Biochemist: How does an antibody grip a site made mostly of loops, where prolines and greasy side chains lie among charges and backbone groups that need partners? The target is the Cytochrome C Planctomycete-type domain-containing protein from Roseimicrobium sp. ORNL1, and the binder is an Fv.

Target sequence: MAPLNSYADVQALLDTFVANNNVPINLAPHRAFWKTMTYQEFITGNIPRVEDPDTGNPLKVLVVNDSKNSNLIMSLSGTPGTIFDPNTGSIGQMPPSGPFMDPADIARIADWIDRGCPNN

Starting binder: VH: EVQLLESGGGLVQPGGSLRLSCAASGFTVGSNKMSWVRQAPGKGLEWVSAITGNGRNIYYADSVKGRFTISRDNSKNTLYLQMNSLRAEDTAVYYCVKHRKIGFGGSPGDKESWGRGTTVTVSS VL: QSVLTQPPSVSEAPGQRVTIACSGSSSNIGSKFVSWYQQLPGKAPTLLIYYTSFRPSGVSDRFSGSKSGTSASLAISGLQSEDEADYYCAARDSSLDGYVFGGGTKVTVL

Backbone model:
């Protein structure tokens, strides 16, 4: 499985997933934020137009070098016990109606994060 | 079809207690954030309490902290509000609320739903 | 009484546009998203707007929400008799660690 080496690679993977599965991304409050955020905004910033519904706090997109605690990964995975848990979470797993992203592709994004979000 | 049916209201003296129930159908109470919202006669809405789907986050309005307890029984698909040390200002219609998931919510039927309410009257 | 302030009532003729203001503070509207609820006479409230400007499925595009600073606004265009109701704004408040509602605005169609 080829590693992701740039933000453009991550953007392409997310774009392909949305297109191939007809995800109604324009109906989500955050929309396709990876298409409009710069690299620096993506790796340091918050998901636009949303907040944690339980606490009211902003949600960072990711934590560089820490995919396990990155909201992007937890939301795509539906991590148990989090706001993204499909059974009990206030947000649930993304996309809400499924189909969910292939775990292998999620792992590619997680690896990119854990390698410091390279942008070759 | 989601339905929420509140019960347990009634007339009670100050200092008394009541337990409100909200029987849910069409979804599992543990899957969504649930709230109690009240409305005093002729007045606006007041948020009272909430519990998250996983049960880990529970919230109370300052006006009811220490007196009211929200809980649920997943096996009976029922949300509860235990109300102790009732005061005249607790007189209201109490609504059970199922919140939708915030993202692009689960199924097409995952909408915010309110019950019809149950009336609590606290009077000497 | 209410943390969020709304005018008690507004009125307009059918087909006109009406706006409802909701004034708050930096601990609520200034930093948090706003929801709007419609309560028809004798009925439970229903959600009209969430995340300040988004409509749930099934809500008419005649309803729109916005905010600026610590103030939010609900607009109803093409006012119809079935829009006669009480309208409430709501938001989280960081200082209260909870949700707050405005006092409500009665809309009358003349």
């Amino acid at each position: 499985m080829a590693p992701l080496n740039s933000y453009a690679d991550v953007q392409a993977l997310l774009d392909t997933f949305v297109a191939n599965n007809n995800v109604p991304i324009n109906l989500a409050p955050h929309r396709a934020f990876w298409k409009t955020m710069t690299y620096q905004e993506f790796i340091t910033g918050n998901i636009p137009r949303v907040e944690d519904p339980d606490t009211g706090n902003p949600l960072k997109v990711l934590v560089v070098n820490d995919s396990k605690n990155s909201n992007l990964i937890m939301s795509l995975s539906g991590t148990p016990g989090t706001i993204f848990d499909p059974n009990t979470g206030s947000i649930g797993q993304m996309p809400p109606s499924g189909p969910f992203m292939d775990p292998a592709d999620i792992a590619r994004i997680a690896d990119w994060i854990d390698r410091g979000c390279p942008n070759n | 079809e989601v339905q929420l049916l509140e019960s347990g209201g009634g007339l009670v003296q100050p200092g008394g207690s009541l337990r409100l129930s909200c029987a849910a159908s069409g979804f599992t109470v543990g899957s969504n954030k649930m709230s109690w919202v009240r409305q005093a006669p002729g007045k606006g809405l007041e948020w009272v309490s909430a519990i998250t789907g996983n049960g880990r986050n529970i919230y109370y309005a300052d006006s009811v902290k220490g007196r009211f307890t929200i809980s649920r029984d997943n096996s009976k698909n029922t949300l509860y509000l235990q109300m102790n040390s009732l005061r005249a200002e607790d007189t209201a219609v109490y609504y059970c609320v199922k919140h939708r998931k915030i993202g692009f919510g689960g199924s097409p039927g995952d909408k915010e739903s309110w019950g019809r309410g149950t009336t609590v009257t606290v009077s000497s | 009484q209410s943390v969020l302030t709304q005018p008690p009532s507004v009125s307009e003729a059918p087909g006109q546009r009406v706006t409802i203001a909701c004034s708050g503070s930096s601990s609520n509207i200034g930093s948090k998203f706003v929801s709007w609820y419609q309560q028809l006479p004798g009925k439970a409230p229903t959600l009209l707007i969430y995340y300040t400007s988004f409509r749930p499925s099934g809500v008419s595009d005649r309803f729109s929400g916005s905010k600026s600073g610590t103030s939010a606004s609900l607009a109803i265009s093409g006012l119809q008799s079935e829009d006669e109701a009480d309208y409430y704004c709501a938001a989280r408040d960081s200082s209260l660690d909870g949700y707050v509602f405005g006092g409500g605005t009665k809309v009358t169609v003349l």

Structural biologist: Every structure and outcome here comes from comparing computed models, and none is measured. Numbering runs sequentially along each chain. Binder residues carry HC or LC, for heavy or light chain, and unmarked residues are the target's. The parent sequence is the best design so far.

Biochemist: HC Asn54, in CDR-H2, rests against Thr88. Which way does HC Asn54 to Met move binding?

Structural biologist: Downward, in the prediction. The candidate has no reliable docked arrangement, so I can only infer that a short polar side chain suits this spot better than a long greasy one.

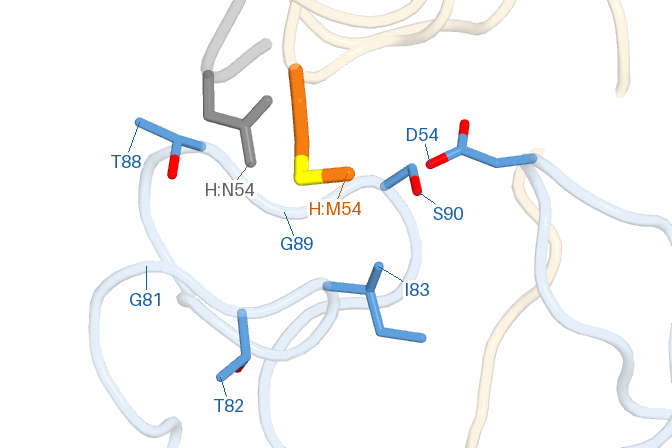
HC Asn54 to Met near Thr88, with the old side chain gray, the new one orange and target residues blue. Dashes in these pictures mark polar contacts in a single prediction; only those that persist from model to model count as bonds in the text.

Biochemist: LC Arg92, in CDR-L3, leans on Thr55. With LC Arg92 to Asn, is the complex more or less stable?

Structural biologist: About equally stable, as modelled. The asparagine meets Gly56 instead, suggesting that the positive charge is dispensable. The parent sequence stays.

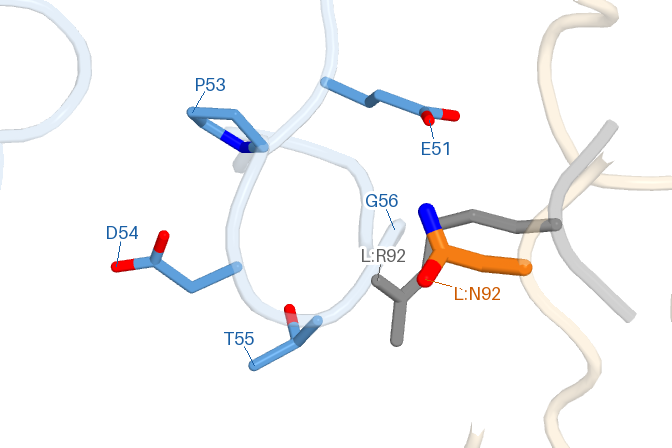
LC Arg92 to Asn beside Thr55 and Gly56.

Biochemist: LC Tyr51, in CDR-L2, covers Pro29 and Val50. Does LC Tyr51 to Asp hold the target more firmly?

Structural biologist: No, less firmly, by prediction, and its placement is uncertain. A carboxylate is probably a poor substitute for a ring on nonpolar surface, especially near Glu51.

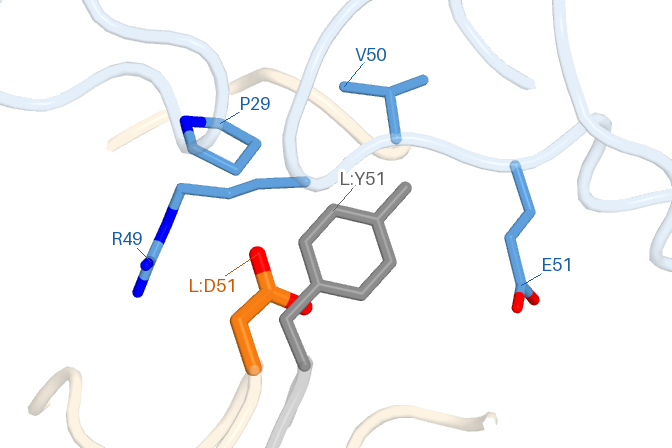
LC Tyr51 to Asp near Pro29, Val50 and Glu51.

Biochemist: HC Lys101, in CDR-H3, hydrogen-bonds to the Gly89 backbone and touches Ser90 and Ile91. Is HC Lys101 to Val, with LC Arg92 to Ser at Thr55, better, worse or the same?

Structural biologist: Predicted worse, with no dependable pose. Valine's side chain cannot donate that hydrogen bond, but either replacement could be responsible.

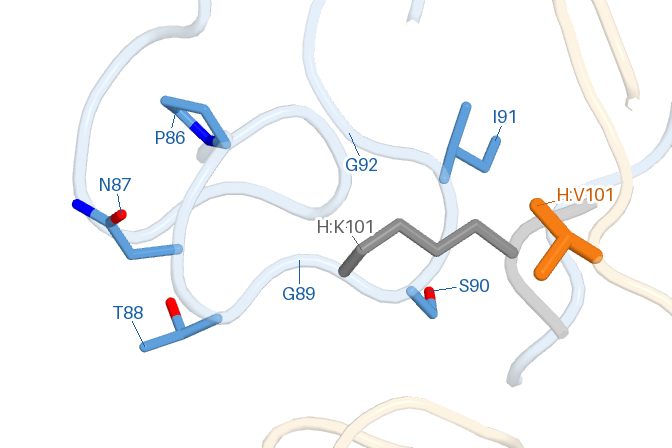
HC Lys101 to Val near Gly89, Ser90 and Ile91.

Biochemist: HC Pro108, in CDR-H3, has no lasting target contact. Does HC Pro108 to Gly make a poorer binder?

Structural biologist: No, it is computed to be about as good. Glycine also stays clear of the target, while HC Tyr59 gains packing on Asp54 and HC Lys101 leaves Ile91. We keep proline.

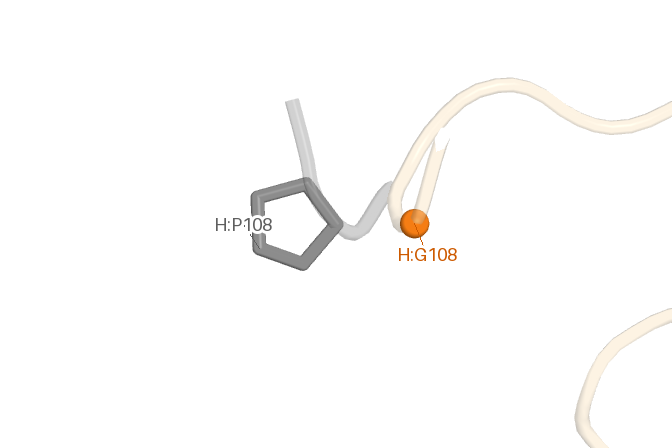
HC Pro108 to Gly, with no target residue close enough to draw.

Biochemist: HC Gly106, in the same loop, grazes Pro96. Is HC Gly106 to Arg a gain or a loss?

Structural biologist: Neither, in the model. Arginine only brushes Leu27 and Ser97, though HC Ile102 picks up Ile91. The position seems too peripheral to matter much, and glycine stays.

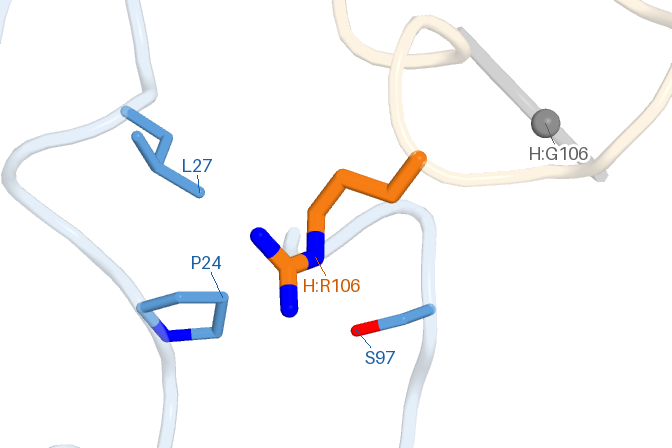
HC Gly106 to Arg near Leu27 and Ser97, with the old binder laid onto the new pose.

Biochemist: HC Gly53, in CDR-H2, just reaches Thr88. Where does binding go with HC Gly53 to Asp plus LC Arg92 to Asn at Thr55?

Structural biologist: It is predicted to deteriorate, with no trustworthy pose. The LC replacement alone is neutral, so suspicion falls on the aspartate, which may crowd the turn.

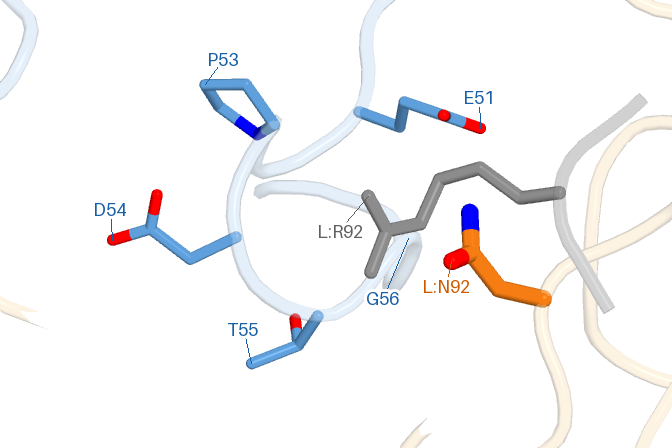
LC Arg92 to Asn beside Thr55 and Gly56.

Biochemist: Does LC Arg92 to Trp, at that Thr55 contact, make the complex more or less stable?

Structural biologist: Less stable, the prediction says, and the docking is unresolved. Since arginine and asparagine both fit, a broad, rigid ring may be too bulky here.

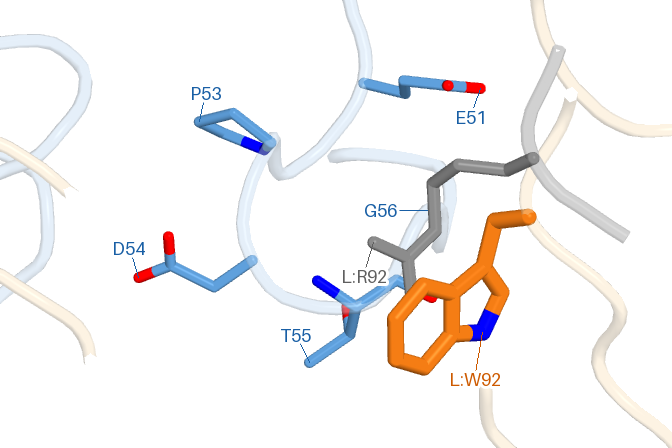
LC Arg92 to Trp near Asp54, Thr55 and Gly56.

Biochemist: LC Phe33, in CDR-L1, lies against Arg49, Val50 and Glu51. Does LC Phe33 to Leu bind more firmly?

Structural biologist: Yes, far more firmly, as computed, and it becomes the parent sequence. Leucine gives up Arg49 but keeps Val50 and Glu51, and its backbone hydrogen-bonds to Glu51. HC Phe104 gains Ile91 as HC Lys101 loses it, LC Phe54 reaches Ala28, and LC Arg92 bonds to the Pro53 backbone. The smaller side chain probably lets both chains settle closer.

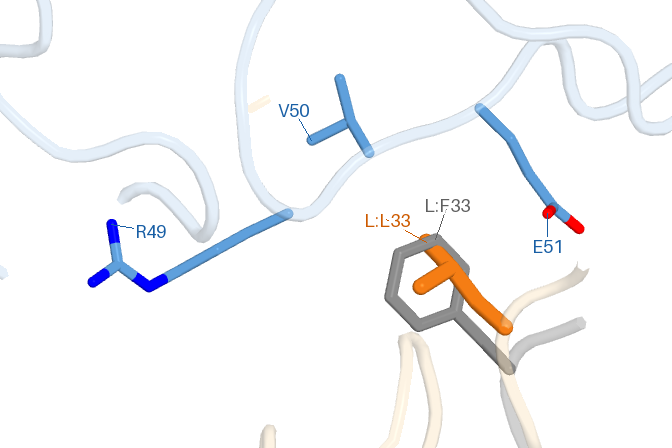
LC Phe33 to Leu beside Arg49, Val50 and Glu51.

Biochemist: HC Gly103, in CDR-H3, pairs backbones with Ile91. LC Tyr51 now bonds to the Glu51 backbone as well as covering Pro29 and Val50. How does HC Gly103 to Ala with LC Tyr51 to Lys compare?

Structural biologist: Far worse, by prediction, without a credible pose. Losing the tyrosine ring is a plausible cause, as with aspartate, but alanine's share is unknown.

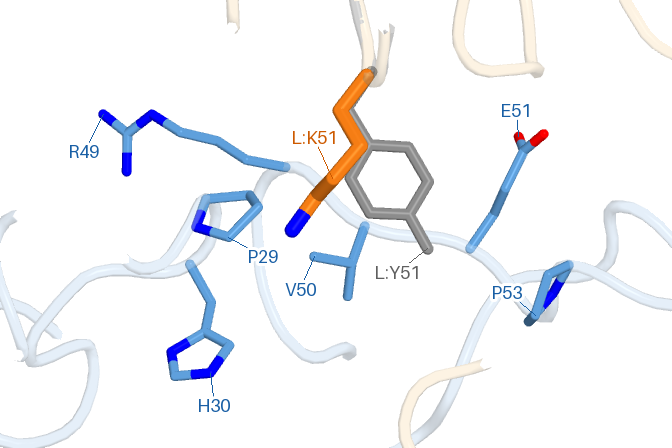
LC Tyr51 to Lys near Pro29, Val50 and Glu51, with the variant laid onto the earlier design's pose.

Biochemist: HC Phe104, in CDR-H3, nestles among His30, Val50, Phe84, Ile91 and Met94. Is HC Phe104 to Trp a poorer binder?

Structural biologist: No, it is expected to be about as good. Tryptophan keeps Met94 but shifts toward Val23, Pro24, Ile25, Leu27, Ala28, Pro95 and Pro96, and LC Arg92 loses its Pro53 bond. One nonpolar patch apparently substitutes for another. Phenylalanine stays.

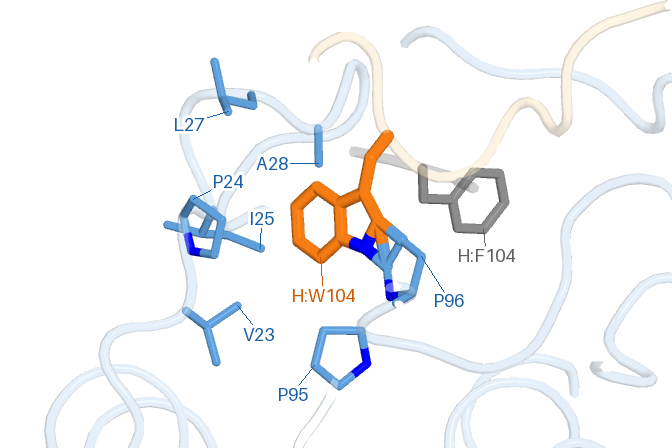
HC Phe104 to Trp near Val23, Ile25, Leu27 and Pro96.

Biochemist: Is HC Gly103 to Phe, where the backbone pairs with Ile91, a gain or a loss?

Structural biologist: A predicted gain, and we carry it forward. The ring packs against Ile91 and Pro96. Covering that greasy surface presumably outweighs losing the backbone pairing and LC Arg92's contacts with Pro53 and Gly56.

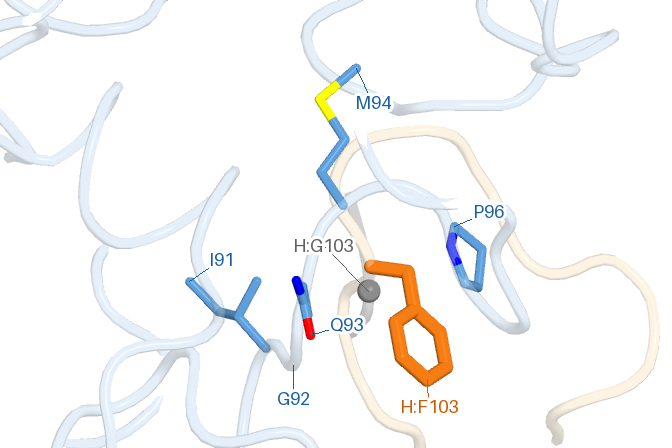
HC Gly103 to Phe beside Ile91 and Pro96.

Biochemist: HC Ser31, in CDR-H1, skims Asn87, Thr88 and Gly89, while LC Tyr99, in CDR-L3, has no consistent contact. Which way do HC Ser31 to His and LC Tyr99 to Trp move binding?

Structural biologist: Upward, in the model, so both enter the parent sequence. Histidine meets Asn87 and tryptophan meets Asp54. HC Lys101 adds a bond to the Asn87 backbone, and LC Arg92 regains Gly56. Larger rings seem to bridge gaps, though I cannot divide the credit.

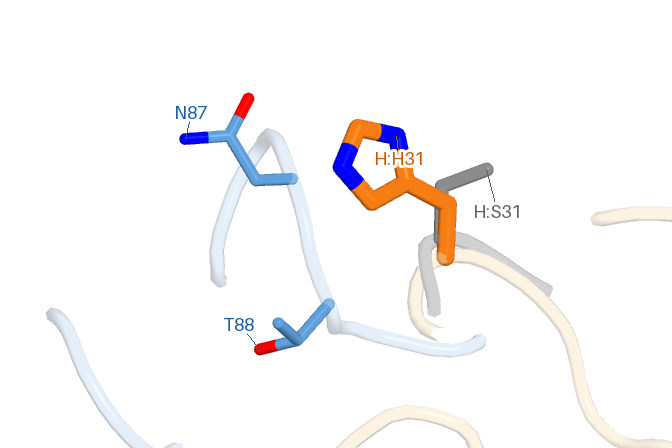
HC Ser31 to His beside Asn87 and Thr88.

Biochemist: HC Phe104's pocket now includes Ile47 and Ser75, and LC Tyr51 both packs and hydrogen-bonds at Glu51. Do HC Phe104 to Leu and LC Tyr51 to Trp stabilize or destabilize the complex?

Structural biologist: It is predicted to be far less stable. Leucine makes no sustained contact. Tryptophan covers Pro29, Val50 and Glu51 but lacks the hydrogen bond. The vacated pocket and the missing bond could both contribute.

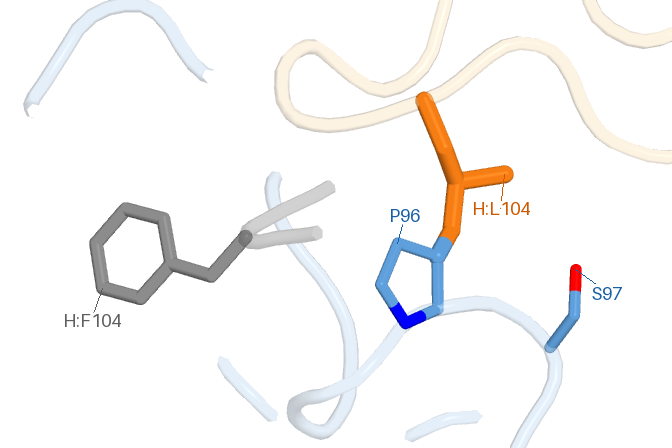
HC Phe104 to Leu near Pro96 and Ser97, with the old binder laid onto the new pose.

Biochemist: HC His31 touches Asn87, and LC Trp99 touches Asp54. Do HC His31 to Ser and LC Trp99 to Ser give a firmer hold?

Structural biologist: No, a weaker one, as computed. HC Ser31 only skims its loop, and LC Ser99 has no stable contact. HC Lys101 loses Asn87 and HC Phe104 loses Met94, although LC Arg92 bonds to the Asp54 backbone. This again suggests that reach matters at one or both positions.

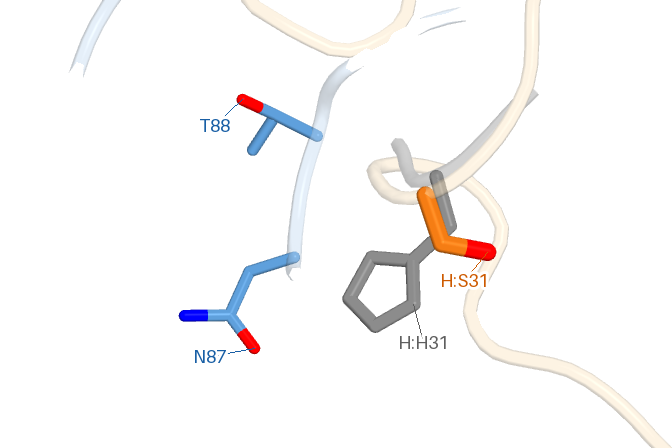
HC His31 to Ser beside Asn87 and Thr88.

Biochemist: LC Lys32, in CDR-L1, touches Gly56 and bonds to its backbone. LC Phe54, in CDR-L2, covers Ala28 and Pro29. Is LC Lys32 to Ser with LC Phe54 to Lys better or worse?

Structural biologist: Predicted far worse, with no settled pose. Serine may be too short for the bond, and lysine may suit the nonpolar patch poorly, but the effects are inseparable.

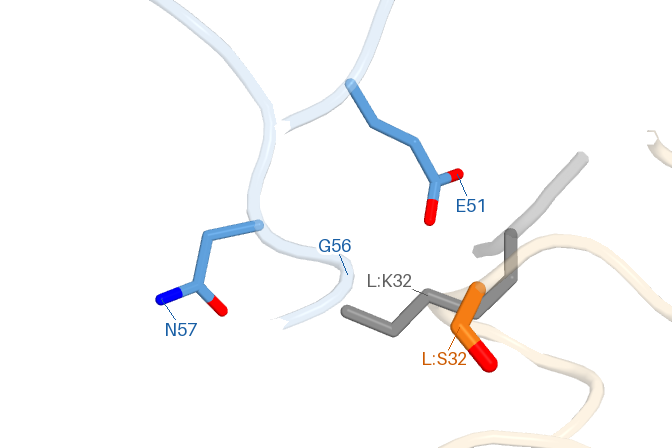
LC Lys32 to Ser near Glu51, Gly56 and Asn57.

Biochemist: HC Ser107, in CDR-H3, grazes Pro96, and LC Tyr51 spans Pro29, Val50 and Glu51. Do HC Ser107 to Thr and LC Tyr51 to His make a poorer binder?

Structural biologist: Yes, a far poorer one in the prediction. Threonine still only grazes Pro96. Histidine keeps Pro29 and bonds to the Arg49 backbone, but loses Val50 and Glu51. HC Phe103 gains Ile91 and LC Leu33 gains Arg49. The histidine looks the likelier cause, though it is not isolated.

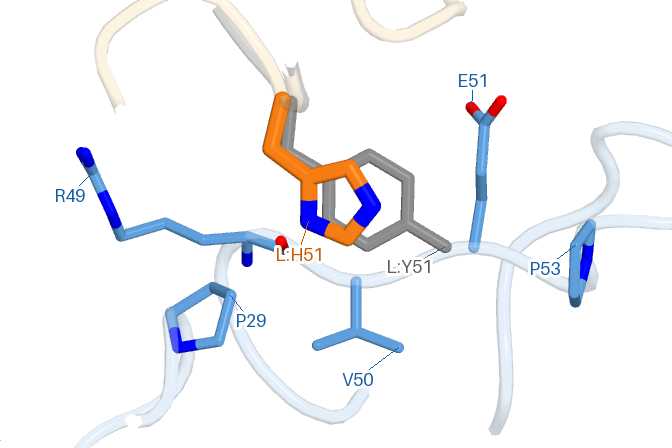
LC Tyr51 to His near Pro29, Arg49, Val50 and Glu51.

Biochemist: Which design comes out best overall?

Structural biologist: The one carrying LC Phe33 to Leu, HC Gly103 to Phe, HC Ser31 to His and LC Tyr99 to Trp. It is predicted to bind far better than the start, with a confidently modelled interface.

Final binder: VH: EVQLLESGGGLVQPGGSLRLSCAASGFTVGHNKMSWVRQAPGKGLEWVSAITGNGRNIYYADSVKGRFTISRDNSKNTLYLQMNSLRAEDTAVYYCVKHRKIFFGGSPGDKESWGRGTTVTVSS VL: QSVLTQPPSVSEAPGQRVTIACSGSSSNIGSKLVSWYQQLPGKAPTLLIYYTSFRPSGVSDRFSGSKSGTSASLAISGLQSEDEADYYCAARDSSLDGWVFGGGTKVTVL

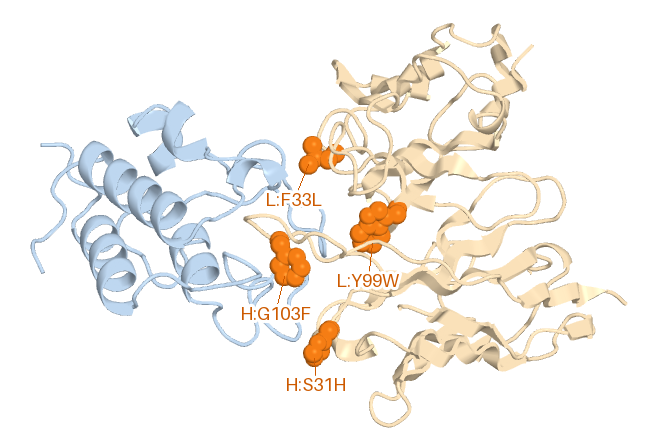
The whole final complex, with the target pale blue, the binder pale orange and side chains that differ from the start as orange spheres.

Biochemist: So what does this target want?

Structural biologist: The predictions favor rings on its nonpolar patches: HC Phe104 among Val50, Phe84, Ile91 and Met94, HC Phe103 on Pro96, LC Phe54 on Ala28 and Pro29, and LC Tyr51 covering Pro29 and Val50 while bonding to the Glu51 backbone. At LC position 33, they prefer leucine to phenylalanine.

They also favor keeping side chains that hydrogen-bond to exposed target backbone: HC Lys33 at Pro53, HC Tyr59 at Asp54, HC Arg56 at Gly81, HC Lys101 at Asn87 and Gly89, and LC Lys32 at Gly56. HC His31 and LC Trp99 help as a pair.

They argue against methionine at HC position 54, tryptophan at LC position 92, aspartate at LC position 51 and probably aspartate at HC position 53. Every candidate that gives up LC Tyr51 or shrinks HC Phe104 is predicted to bind less well, though most carry another replacement too.